Student: The target is a glycosyl hydrolase family 31 C-terminal domain-containing protein from unclassified Roseateles, possibly just one domain of it.

Target sequence: MFTESGEVDFYLPEGTWTHLLSGEKKPGGRWHKETHGFLSMPLYAAPGSVIPWGAETEKPDYDYASGTVLRVFELADGQSAGFTVVGPDGSVAARGRVSRSGGQYTAEVTEGALRDWALDVDGQRSPVLGQGRELRWGD

Starting binder: MRSLAELFRLIGSFFPSRRVREEFLRRGFAFLRRAAREYGSPSAQRRLLEALAEFLEREVERFRGSLSERNLRRFRRIIWNVRNLVANQPPEAQ

Folding the sequences together gives this model.
């Protein structure tokens, strides 16, 4: 065990930030002091961001060129945010945008293509879209 | 999953050989100690993620012969996730 208490001071700009691993939310516009276990790192998603993610499941045949979940963090009503999906060789596999109107989210692939993809809005996951360039989800 | 240390332990579990798993973990925790000193704030998050991706890419090549085909895909999925985090860091306008 490599446990050593360490305090970390860090600044988060304005907006609600979401920890990429735990999902914990923190208000921005201020400094924070956290005690992280040895080798823990403060990794936060900015508000209004979209991050492509492949499942960390043990599903044996998961092709990492498909099965993308677009994780949407704190997208404001009327806002849109871009995303870029890189492929296994580091090249751009797809680009697109996610926009919000009220409780409805629309994800559009504007360059390239995605297969078997979905949205995850603050932890709530849409149905998977097998093929297609547009996914609408929400209330 | 709550930390990068837990991520490294997860990857370690992909290795059936205890000797190889222990070698991977030793190398991984050495990386994390160095990274904690160099990239300990959110302002360095992009550089941390880039360094992590580069480290994991080297390690997957180093150890690929010790992994089942399934676990190699899982390792590469983790690397893919890190690369996509890098590609989608806030503009900050950033």
């Amino acid at each position: 065990m490599f446990t050593e208490s360490g305090e970390v001071d860090f600044y988060l700009p304005e907006g609600t930030w979401t920890h990429l691993l735990s999902g914990e939310k923190k208000p921005g516009g201020r400094w924070h002091k956290e005690t992280h276990g040895f080798l823990s790192m403060p990794l936060y998603a900015a508000p209004g961001s979209v991050i492509p993610w492949g499942a960390e499941t043990e599903k044996p045949d998961y092709d990492y060129a498909s099965g993308t979940v677009l994780r949407v963090f704190e997208l404001a009503d009327g806002q849109s945010a871009g995303f870029t999906v890189v492929g296994p060789d580091g090249s751009v596999a797809a680009r697109g945008r996610v926009s919000r109107s009220g409780g409805q989210y629309t994800a559009e692939v504007t360059e390239g293509a995605l297969r078997d993809w979905a949205l995850d809005v603050d932890g709530q996951r849409s149905p998977v879209l097998g093929q297609g360039r547009e996914l609408r989800w929400g209330d | 999953m709550r930390s990068l240390a837990e991520l490294f332990r997860l990857i370690g579990s992909f290795f059936p050989s205890r000797r190889v798993r222990e070698e991977f973990l030793r190398r991984g925790f050495a990386f994390l100690r160095r990274a904690a000193r160099e990239y300990g704030s959110p302002s360095a998050q992009r550089r941390l993620l880039e360094a992590l991706a580069e480290f994991l890419e080297r390690e997957v090549e180093r150890f690929r012969g010790s992994l089942s085909e399934r676990n190699l895909r899982r390792f590469r999925r983790i690397i893919w996730n890190v690369r996509n985090l890098v590609a989608n860091q806030p503009p900050e306008a950033q």

Tutor: All the structures and binding effects we discuss are computed, and none is measured.

Student: The first mutant changes the binder's phenylalanine 29 to leucine and arginine 74 to tyrosine. What happens?

Tutor: In the parent, our best design at any given point, Phe29 in helix 2 rests on the target's Leu39, and Arg74 in helix 4 on its Glu58. The mutant is predicted to bind more weakly, so the parent stays. Leu29 still reaches Leu39, but Tyr74 only grazes Glu58. Losing a positive charge near that acid may hurt, as may the smaller side chain at 29.

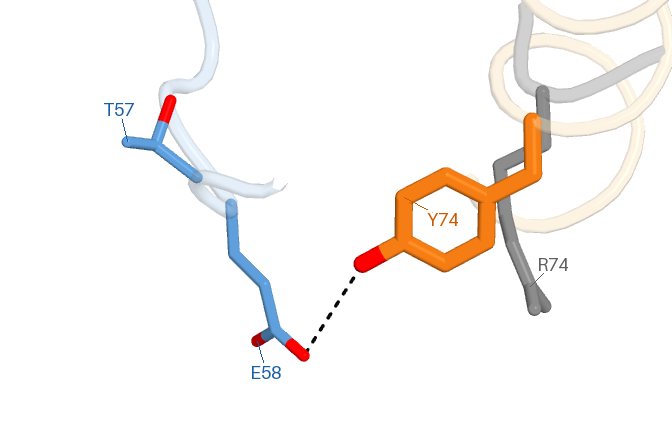
Arginine 74 to tyrosine beside Thr57 and Glu58, with the old side chain gray, the new one orange and target residues blue. Throughout, dashed lines are the polar contacts of just the one model drawn; a bond that most other predictions lack is treated as absent in the text.

Student: What about serine 3 to asparagine with asparagine 84 to glutamine?

Tutor: Ser3, in the opening loop, touches the target's Ser40. Asn84, in helix 4, lies against its Pro52 and hydrogen-bonds to the Val86 backbone. The modelled interface improves, and this becomes the parent. Both new residues keep those contacts, while binder Leu4 gains target Leu21 and binder Ala5 gains Leu39. Slightly longer polar side chains may let the binder settle better, though neither change can be credited alone.

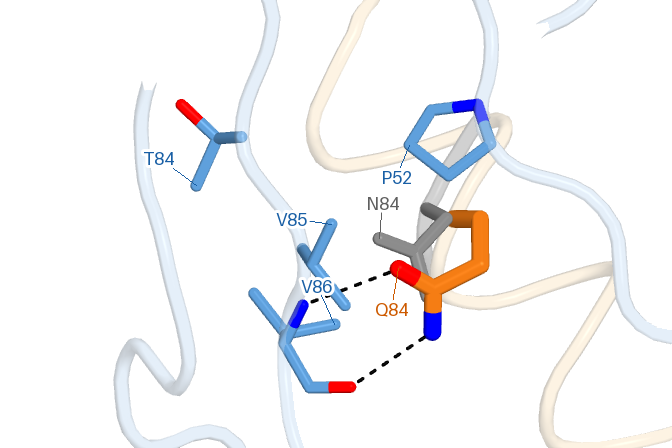
Asparagine 84 to glutamine, with target Pro52, Thr84, Val85 and Val86.

Student: And methionine 1 to tyrosine with arginine 77 to glutamine?

Tutor: Met1 makes a backbone hydrogen bond with the target's Ser22. Arg77, in helix 4, touches its Gly54 and bonds to the backbones of Glu56 and Tyr64. The predicted effect is negative. Tyr1 meets Leu21 and Gln77 keeps Gly54, but those hydrogen bonds disappear, which plausibly explains the loss.

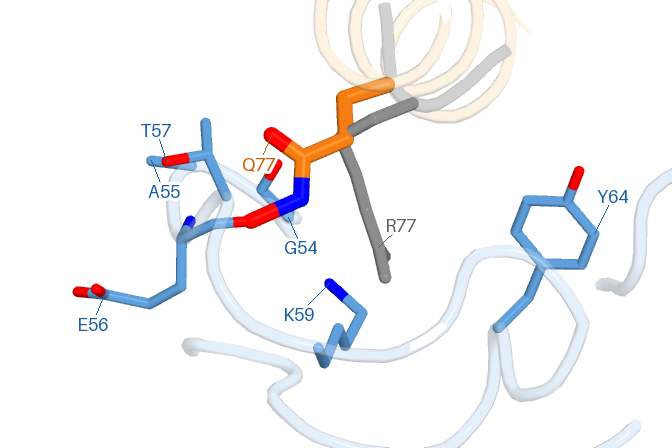
Arginine 77 to glutamine, with target Gly54, Glu56 and Tyr64.

Student: Suppose we change arginine 18 to glutamate and alanine 36 to arginine.

Tutor: Both sit in helix 2, where Arg18 has no lasting target contact and Ala36 touches the target's Phe38. Predicted binding is about the same, so we keep the parent. Glu18 stays clear of the target, while Arg36 stretches across Phe2, Phe38 and Met41. Burying part of a charged side chain may cost as much as the added contact earns.

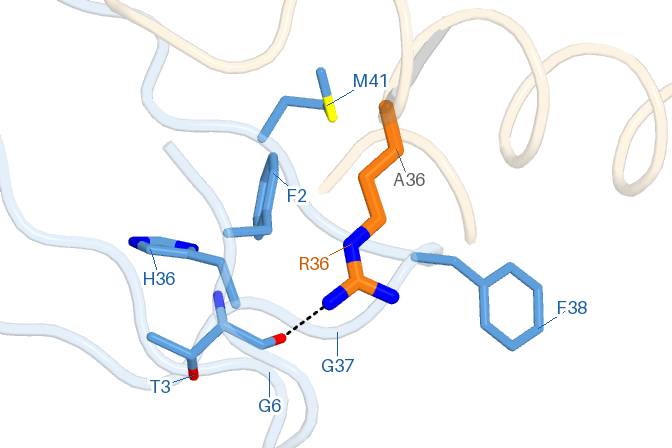
Alanine 36 to arginine, with target Phe2, Phe38 and Met41.

Student: How does alanine 5 to glycine fare with proline 42 to isoleucine?

Tutor: Ala5, in helix 1, touches the target's Leu39. The binder's Pro42, in a loop, meets the target's Phe10, Leu12 and Pro42. This mutant is predicted to bind more tightly and becomes the parent. Gly5 has no stable contact, but Ile42 nestles against Leu12, Trp17 and Tyr44, and binder Met1 gains Leu21. A branched hydrocarbon suits that hydrophobic patch, although glycine could also contribute.

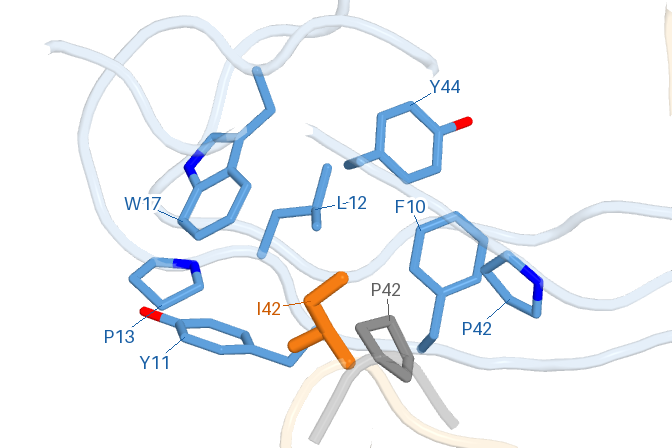
Proline 42 to isoleucine, with target Phe10, Leu12, Trp17, Pro42 and Tyr44.

Student: What of tryptophan 80 to tyrosine and glutamine 84 to phenylalanine?

Tutor: Trp80, in helix 4, spans the target's Trp53, Gly54, Tyr64 and Val85, and Gln84 touches Pro52. Both hydrogen-bond to the Val86 backbone. The modelled interface deteriorates. Tyr80 retains only Tyr64, and although Phe84 covers Pro52, Trp53, Val85 and Val86, neither bonds to that backbone. Extra nonpolar contact apparently fails to make up for what is lost.

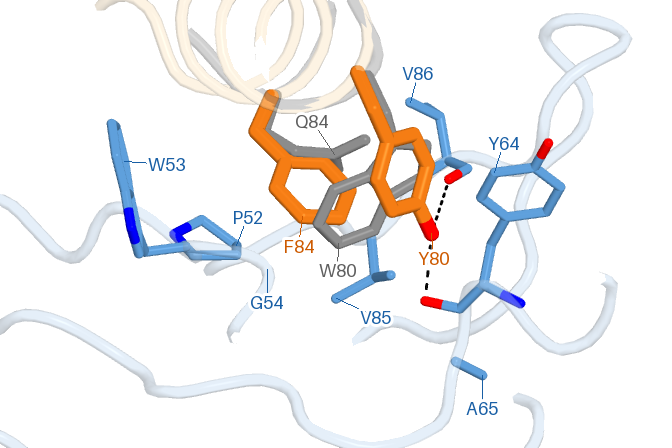
Tryptophan 80 to tyrosine and glutamine 84 to phenylalanine, with target Pro52, Trp53, Tyr64, Val85 and Val86.

Student: And tryptophan 80 to tyrosine with leucine 85 to tryptophan?

Tutor: Trp80 starts as just described, and Leu85, in the same helix, rests on the target's Leu20 and Ile51. The predicted effect is neutral, and the parent stays. Tyr80 touches Gly54 and bonds to the backbone of Tyr64, while Trp85 adds Leu21 to the leucine's partners. So tyrosine can serve at 80, perhaps because Gln84 remains or because Trp85 compensates.

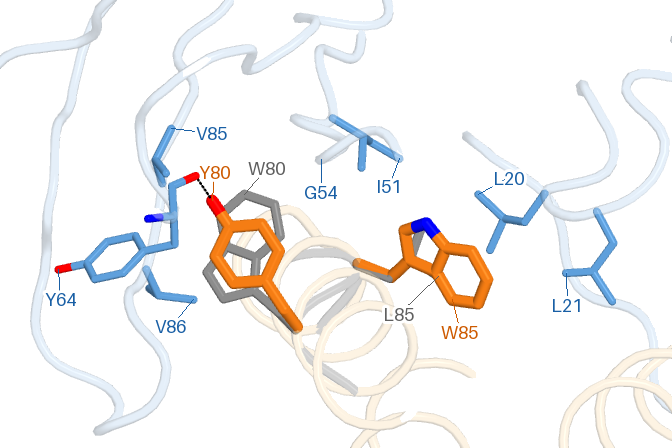
Tryptophan 80 to tyrosine and leucine 85 to tryptophan, with target Leu20, Leu21, Ile51, Gly54 and Tyr64.

Student: What follows from glutamine 45 to methionine and arginine 76 to isoleucine?

Tutor: Gln45, in helix 3, lies against the target's Leu43 and hydrogen-bonds to its Tyr44 backbone. Arg76, in helix 4, just brushes Asp61 and Tyr64. Predicted binding is weaker. Met45 touches Leu43 and Tyr44 but cannot make that bond, and Ile76 meets Tyr64. Binder Ile42 also loses Tyr44, and binder Arg70 its salt bridge to Glu58. The lost polar interactions may outweigh the new packing.

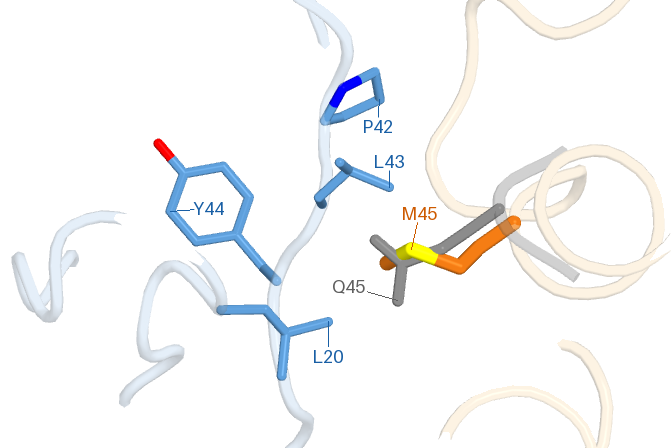
Glutamine 45 to methionine, with target Leu43 and Tyr44.

Student: Consider leucine 4 to phenylalanine with glutamine 84 to glutamate.

Tutor: Leu4, in helix 1, sits between the target's Leu21 and Leu43, and Gln84 has its Pro52 contact and Val86 bond. The predicted effect is strongly negative. Phe4 trades Leu21 for Met41, and the binder's Met1 loses its bond to Ser22. Glu84 still bonds to Val86, but a negative charge may be costly among these nonpolar residues and backbone carbonyls.

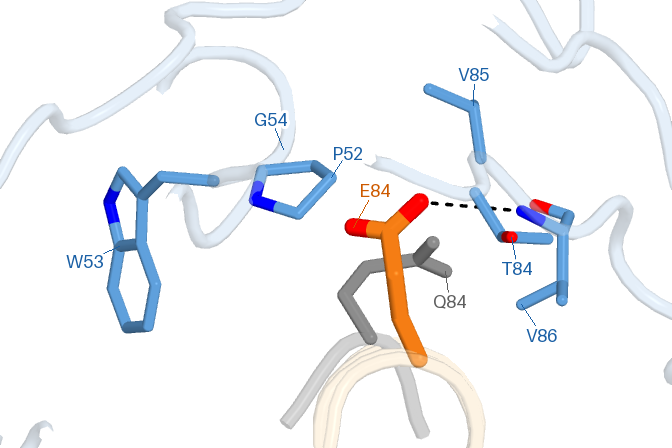
Glutamine 84 to glutamate, with target Pro52, Trp53 and Val86.

Student: What about arginine 9 to proline and arginine 73 to lysine?

Tutor: Arg9, in helix 1, has no persistent contact, and Arg73, in helix 4, skims the target's loop from Glu58 to Asp61. The mutant is predicted to bind far more weakly. The new side chains hardly explain it: Pro9 stays off the target and Lys73 grazes Glu58 and Lys59. Proline may distort helix 1, which would fit the loss of the nearby bond from binder Met1 to Ser22.

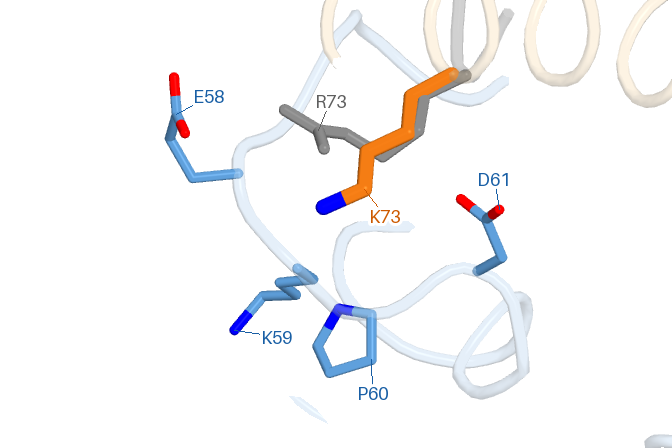
Arginine 73 to lysine, with target Glu58, Lys59, Pro60 and Asp61.

Student: And arginine 77 to tyrosine with asparagine 81 to tyrosine?

Tutor: In this parent, Arg77 touches the target's Gly54 and Tyr64. Asn81, a helical turn along, meets Trp53 and bonds to the Gly54 backbone. The modelled interface deteriorates sharply. Tyr77 takes over bonding to Gly54 and reaches Thr57 and Tyr62, while Tyr81 keeps Trp53 and bonds to target Arg71. The rings may crowd their neighbors, since binder Trp80 loses Val85 and binder Ala87 loses Val86.

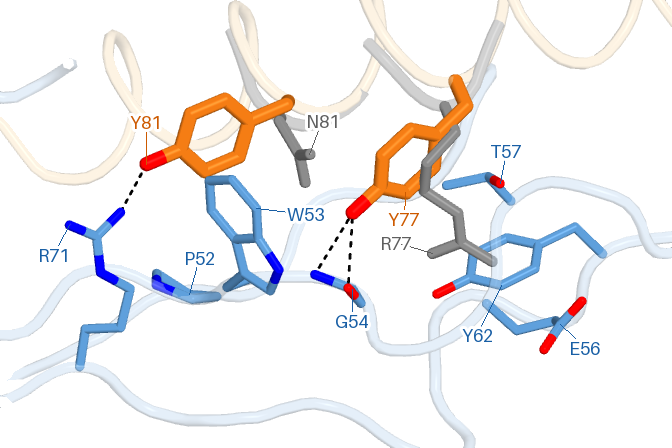
Arginine 77 and asparagine 81 each to tyrosine, with target Trp53, Gly54, Thr57, Tyr62 and Arg71.

Student: How about leucine 4 to phenylalanine with arginine 77 to glutamate?

Tutor: Leu4 contacts the target's Leu21 and Leu43, and Arg77 its Gly54 and Tyr64. The predicted effect is negative. Phe4 again swaps Leu21 for Met41, this time adding a backbone bond to Leu39. Glu77 makes only glancing contact around Glu56, and the acidic loop may repel it. Either change could be responsible.

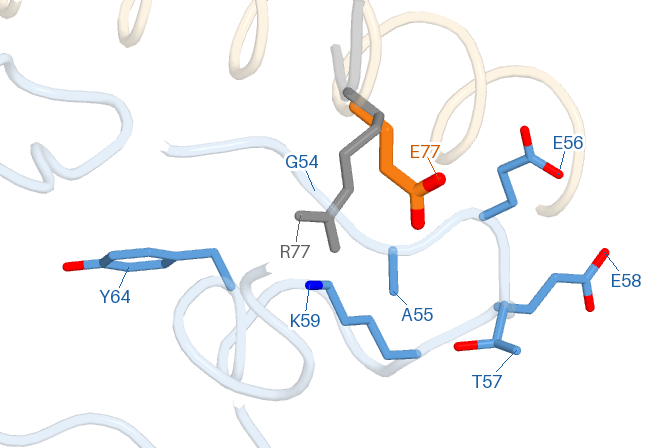
Arginine 77 to glutamate, with target Ala55, Glu56, Thr57 and Lys59.

Student: Take arginine 73 to phenylalanine together with arginine 77 to tyrosine.

Tutor: Arg73 skims the target's Glu58 to Asp61, and Arg77 rests on Gly54 and Tyr64. The modelled interface is essentially unchanged in quality, so the parent stays. Phe73 meets Lys59, Tyr62 and Tyr64, and Tyr77 adds Glu56 and Lys59. Binder Trp80 loses Trp53 and Gly54, perhaps cancelling the gain. Tyrosine is tolerated at 77 here, which casts suspicion on Tyr81 in the earlier pairing.

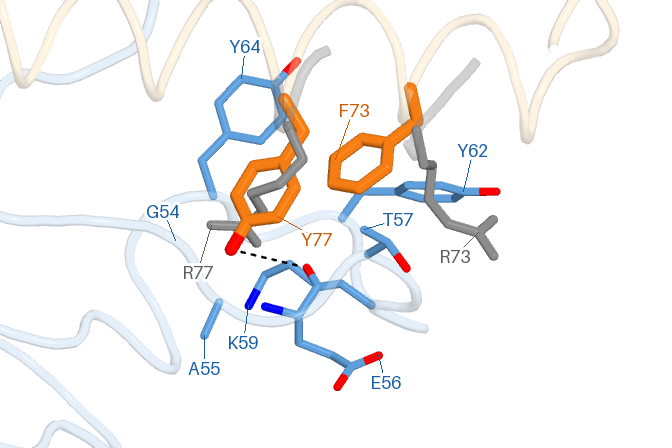
Arginine 73 to phenylalanine and arginine 77 to tyrosine, with target Gly54, Glu56, Lys59, Tyr62 and Tyr64.

Student: What happens with leucine 32 to glutamine and glutamine 84 to tyrosine?

Tutor: Leu32, in helix 2, leans on the target's Leu39, while Gln84 touches Pro52 and bonds to Val86. Predicted binding is much weaker. The mutant's placement is too uncertain to read contacts from. Possibly a polar group suits Leu39 poorly, or a ring cannot replace the amide at 84.

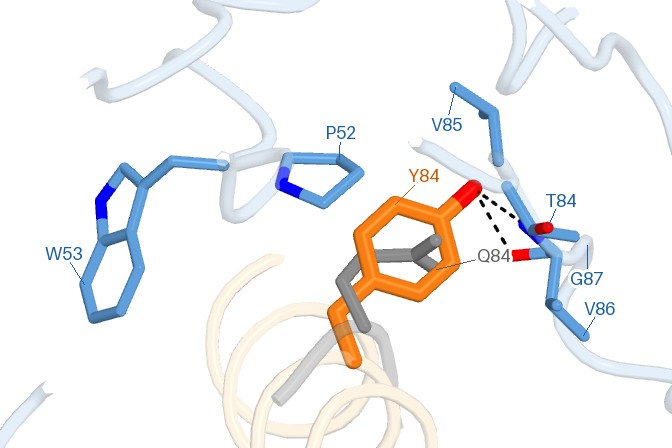
Glutamine 84 to tyrosine, with target Pro52, Trp53, Val85 and Val86.

Student: And leucine 48 to methionine with arginine 70 to tyrosine?

Tutor: Leu48, in helix 3, touches the target's Met41 and Leu43, and Arg70, in helix 4, forms the salt bridge with Glu58. The predicted effect is neutral, and neither change is kept. Met48 retains Met41, and Tyr70 lies against Pro60. The salt bridge seems replaceable, perhaps because water competes for such charges anyway.

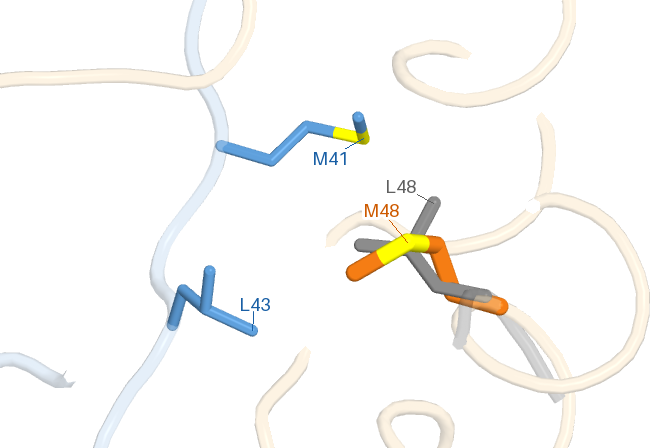
Leucine 48 to methionine, with target Met41 and Leu43.

Student: What about glycine 5 to tryptophan with arginine 77 to tyrosine?

Tutor: Gly5 has no regular partner, and Arg77 touches the target's Gly54 and Tyr64. The mutant is predicted to bind about as tightly as the parent, which stays. Trp5 reaches Leu39, and Tyr77 spreads along the loop, bonding to the Gly54 and Glu56 backbones. But binder Trp80 loses Trp53, Gly54 and Val85. Again, Tyr77 seems to gain at its neighbor's expense.

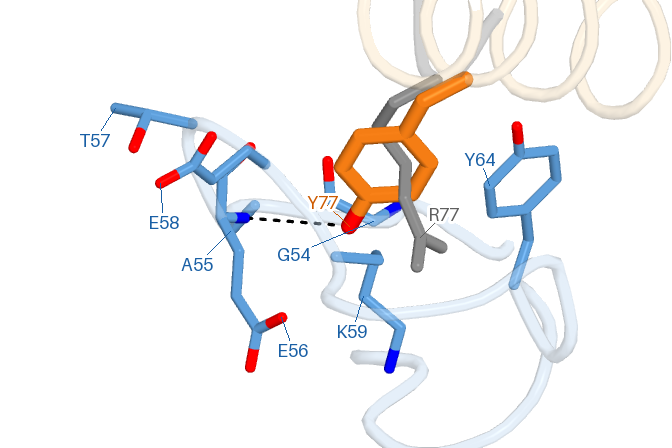
Arginine 77 to tyrosine, with target Gly54, Glu56, Glu58, Lys59 and Tyr64.

Student: Suppose we change alanine 36 to leucine and asparagine 81 to serine.

Tutor: Ala36 now touches the target's Met41, and Asn81 meets Trp53 and bonds to Gly54. The predicted effect is large and negative. Leu36 adds Phe38 and Ser81 keeps the asparagine's partners, while binder Met1 loses its bond to Ser22. These contacts don't readily explain so large a drop. Since arginine was tolerated at 36, serine may be the poorer fit, but that is uncertain.

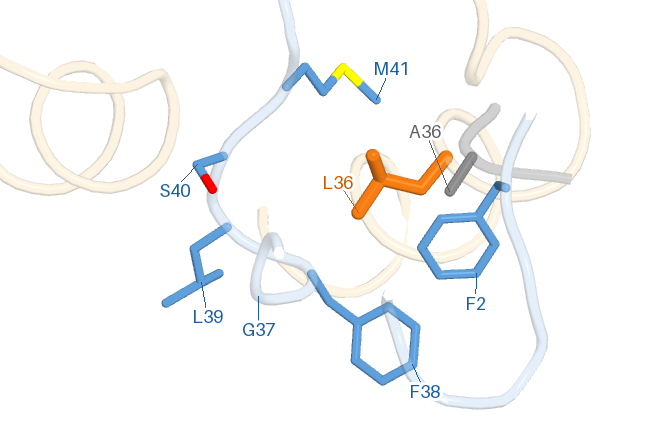
Alanine 36 to leucine, with target Phe38 and Met41.

Student: How does leucine 48 to glutamate fare with arginine 73 to phenylalanine?

Tutor: Leu48 rests on the target's Met41 and Leu43, and Arg73 brushes Glu58 through Asp61. The modelled interface deteriorates. Glu48 keeps only Met41, and Phe73 meets Pro60, Asp61 and Tyr64. Methionine at 48 also lost Leu43, and Phe73 appeared before, both in neutral mutants. That makes a charge against the hydrophobic patch the likelier cause.

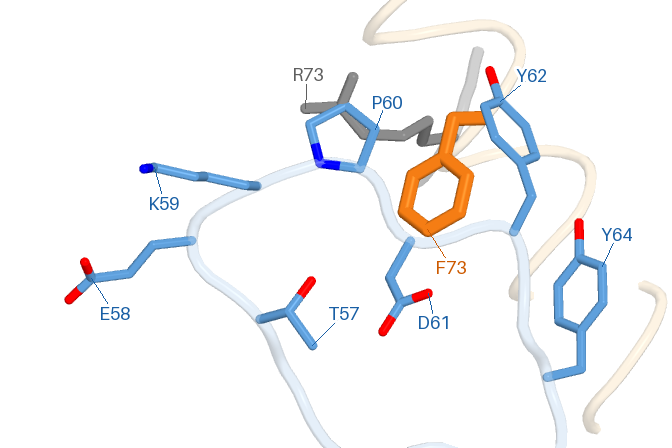
Arginine 73 to phenylalanine, with target Pro60, Asp61 and Tyr64.

Student: And leucine 32 to methionine with glutamine 45 to asparagine?

Tutor: Leu32 touches the target's Leu39, while Gln45 meets Leu43 and bonds to the Tyr44 backbone. This mutant is predicted to bind much more weakly. Met32 keeps Leu39, but Asn45 holds no lasting contact, and binder Leu4 and Met1 lose Leu43 and Ser22 respectively. Asparagine is probably too short to reach, though Met32 may share the blame.

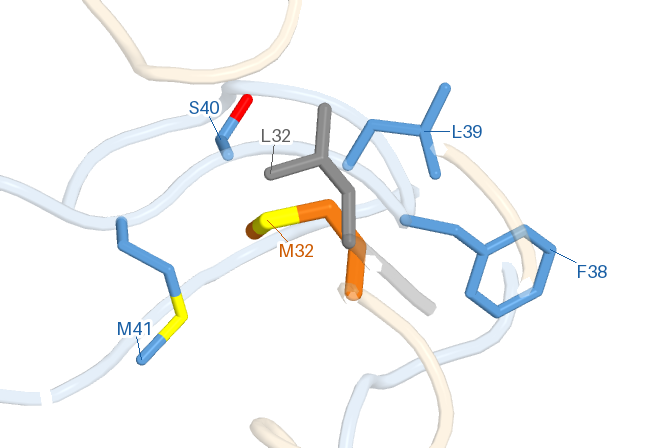
Leucine 32 to methionine, with target Phe38, Leu39, Ser40 and Met41.

Student: Which design comes out best overall?

Tutor: The one carrying serine 3 to asparagine, alanine 5 to glycine, proline 42 to isoleucine and asparagine 84 to glutamine. It is predicted to bind far more tightly than the starting binder, with a confidently modelled interface.

Final binder: MRNLGELFRLIGSFFPSRRVREEFLRRGFAFLRRAAREYGSISAQRRLLEALAEFLEREVERFRGSLSERNLRRFRRIIWNVRQLVANQPPEAQ

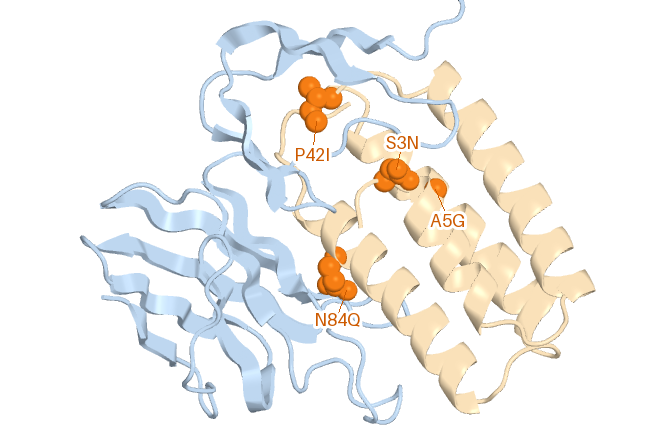
The whole final complex, with the target pale blue, the binder pale orange and side chains that differ from the start as orange spheres.

Student: What does this target want from a binder?

Tutor: The predictions favor hydrophobic packing anchored by neutral hydrogen bonds to the target's backbone. On one side, binder Leu4, Phe29, Leu32 and Leu48 cover the target's Leu21, Leu39, Met41 and Leu43, and Ile42 fills the patch at Leu12, Trp17 and Tyr44. Gln45 offers both length and an amide for the Tyr44 backbone, and Met1 pairs with Ser22.

Along helix 4, they favor a large aromatic at 80, a hydrophobic residue at 85, and the amides Asn81, Gln84 and Asn88, which bond to the backbones of target Gly54, Val86 and Thr84. Near the acidic loop, positions 70, 73 and 77 can take arginine or an aromatic, though rings bring no net gain.

Because the changes come in pairs, the warnings are inferences. The predictions disfavor glutamate at 48, 77 or 84, rings at 81 or 84, phenylalanine at 4, proline within helix 1, and shortening the amides at 45 or 81.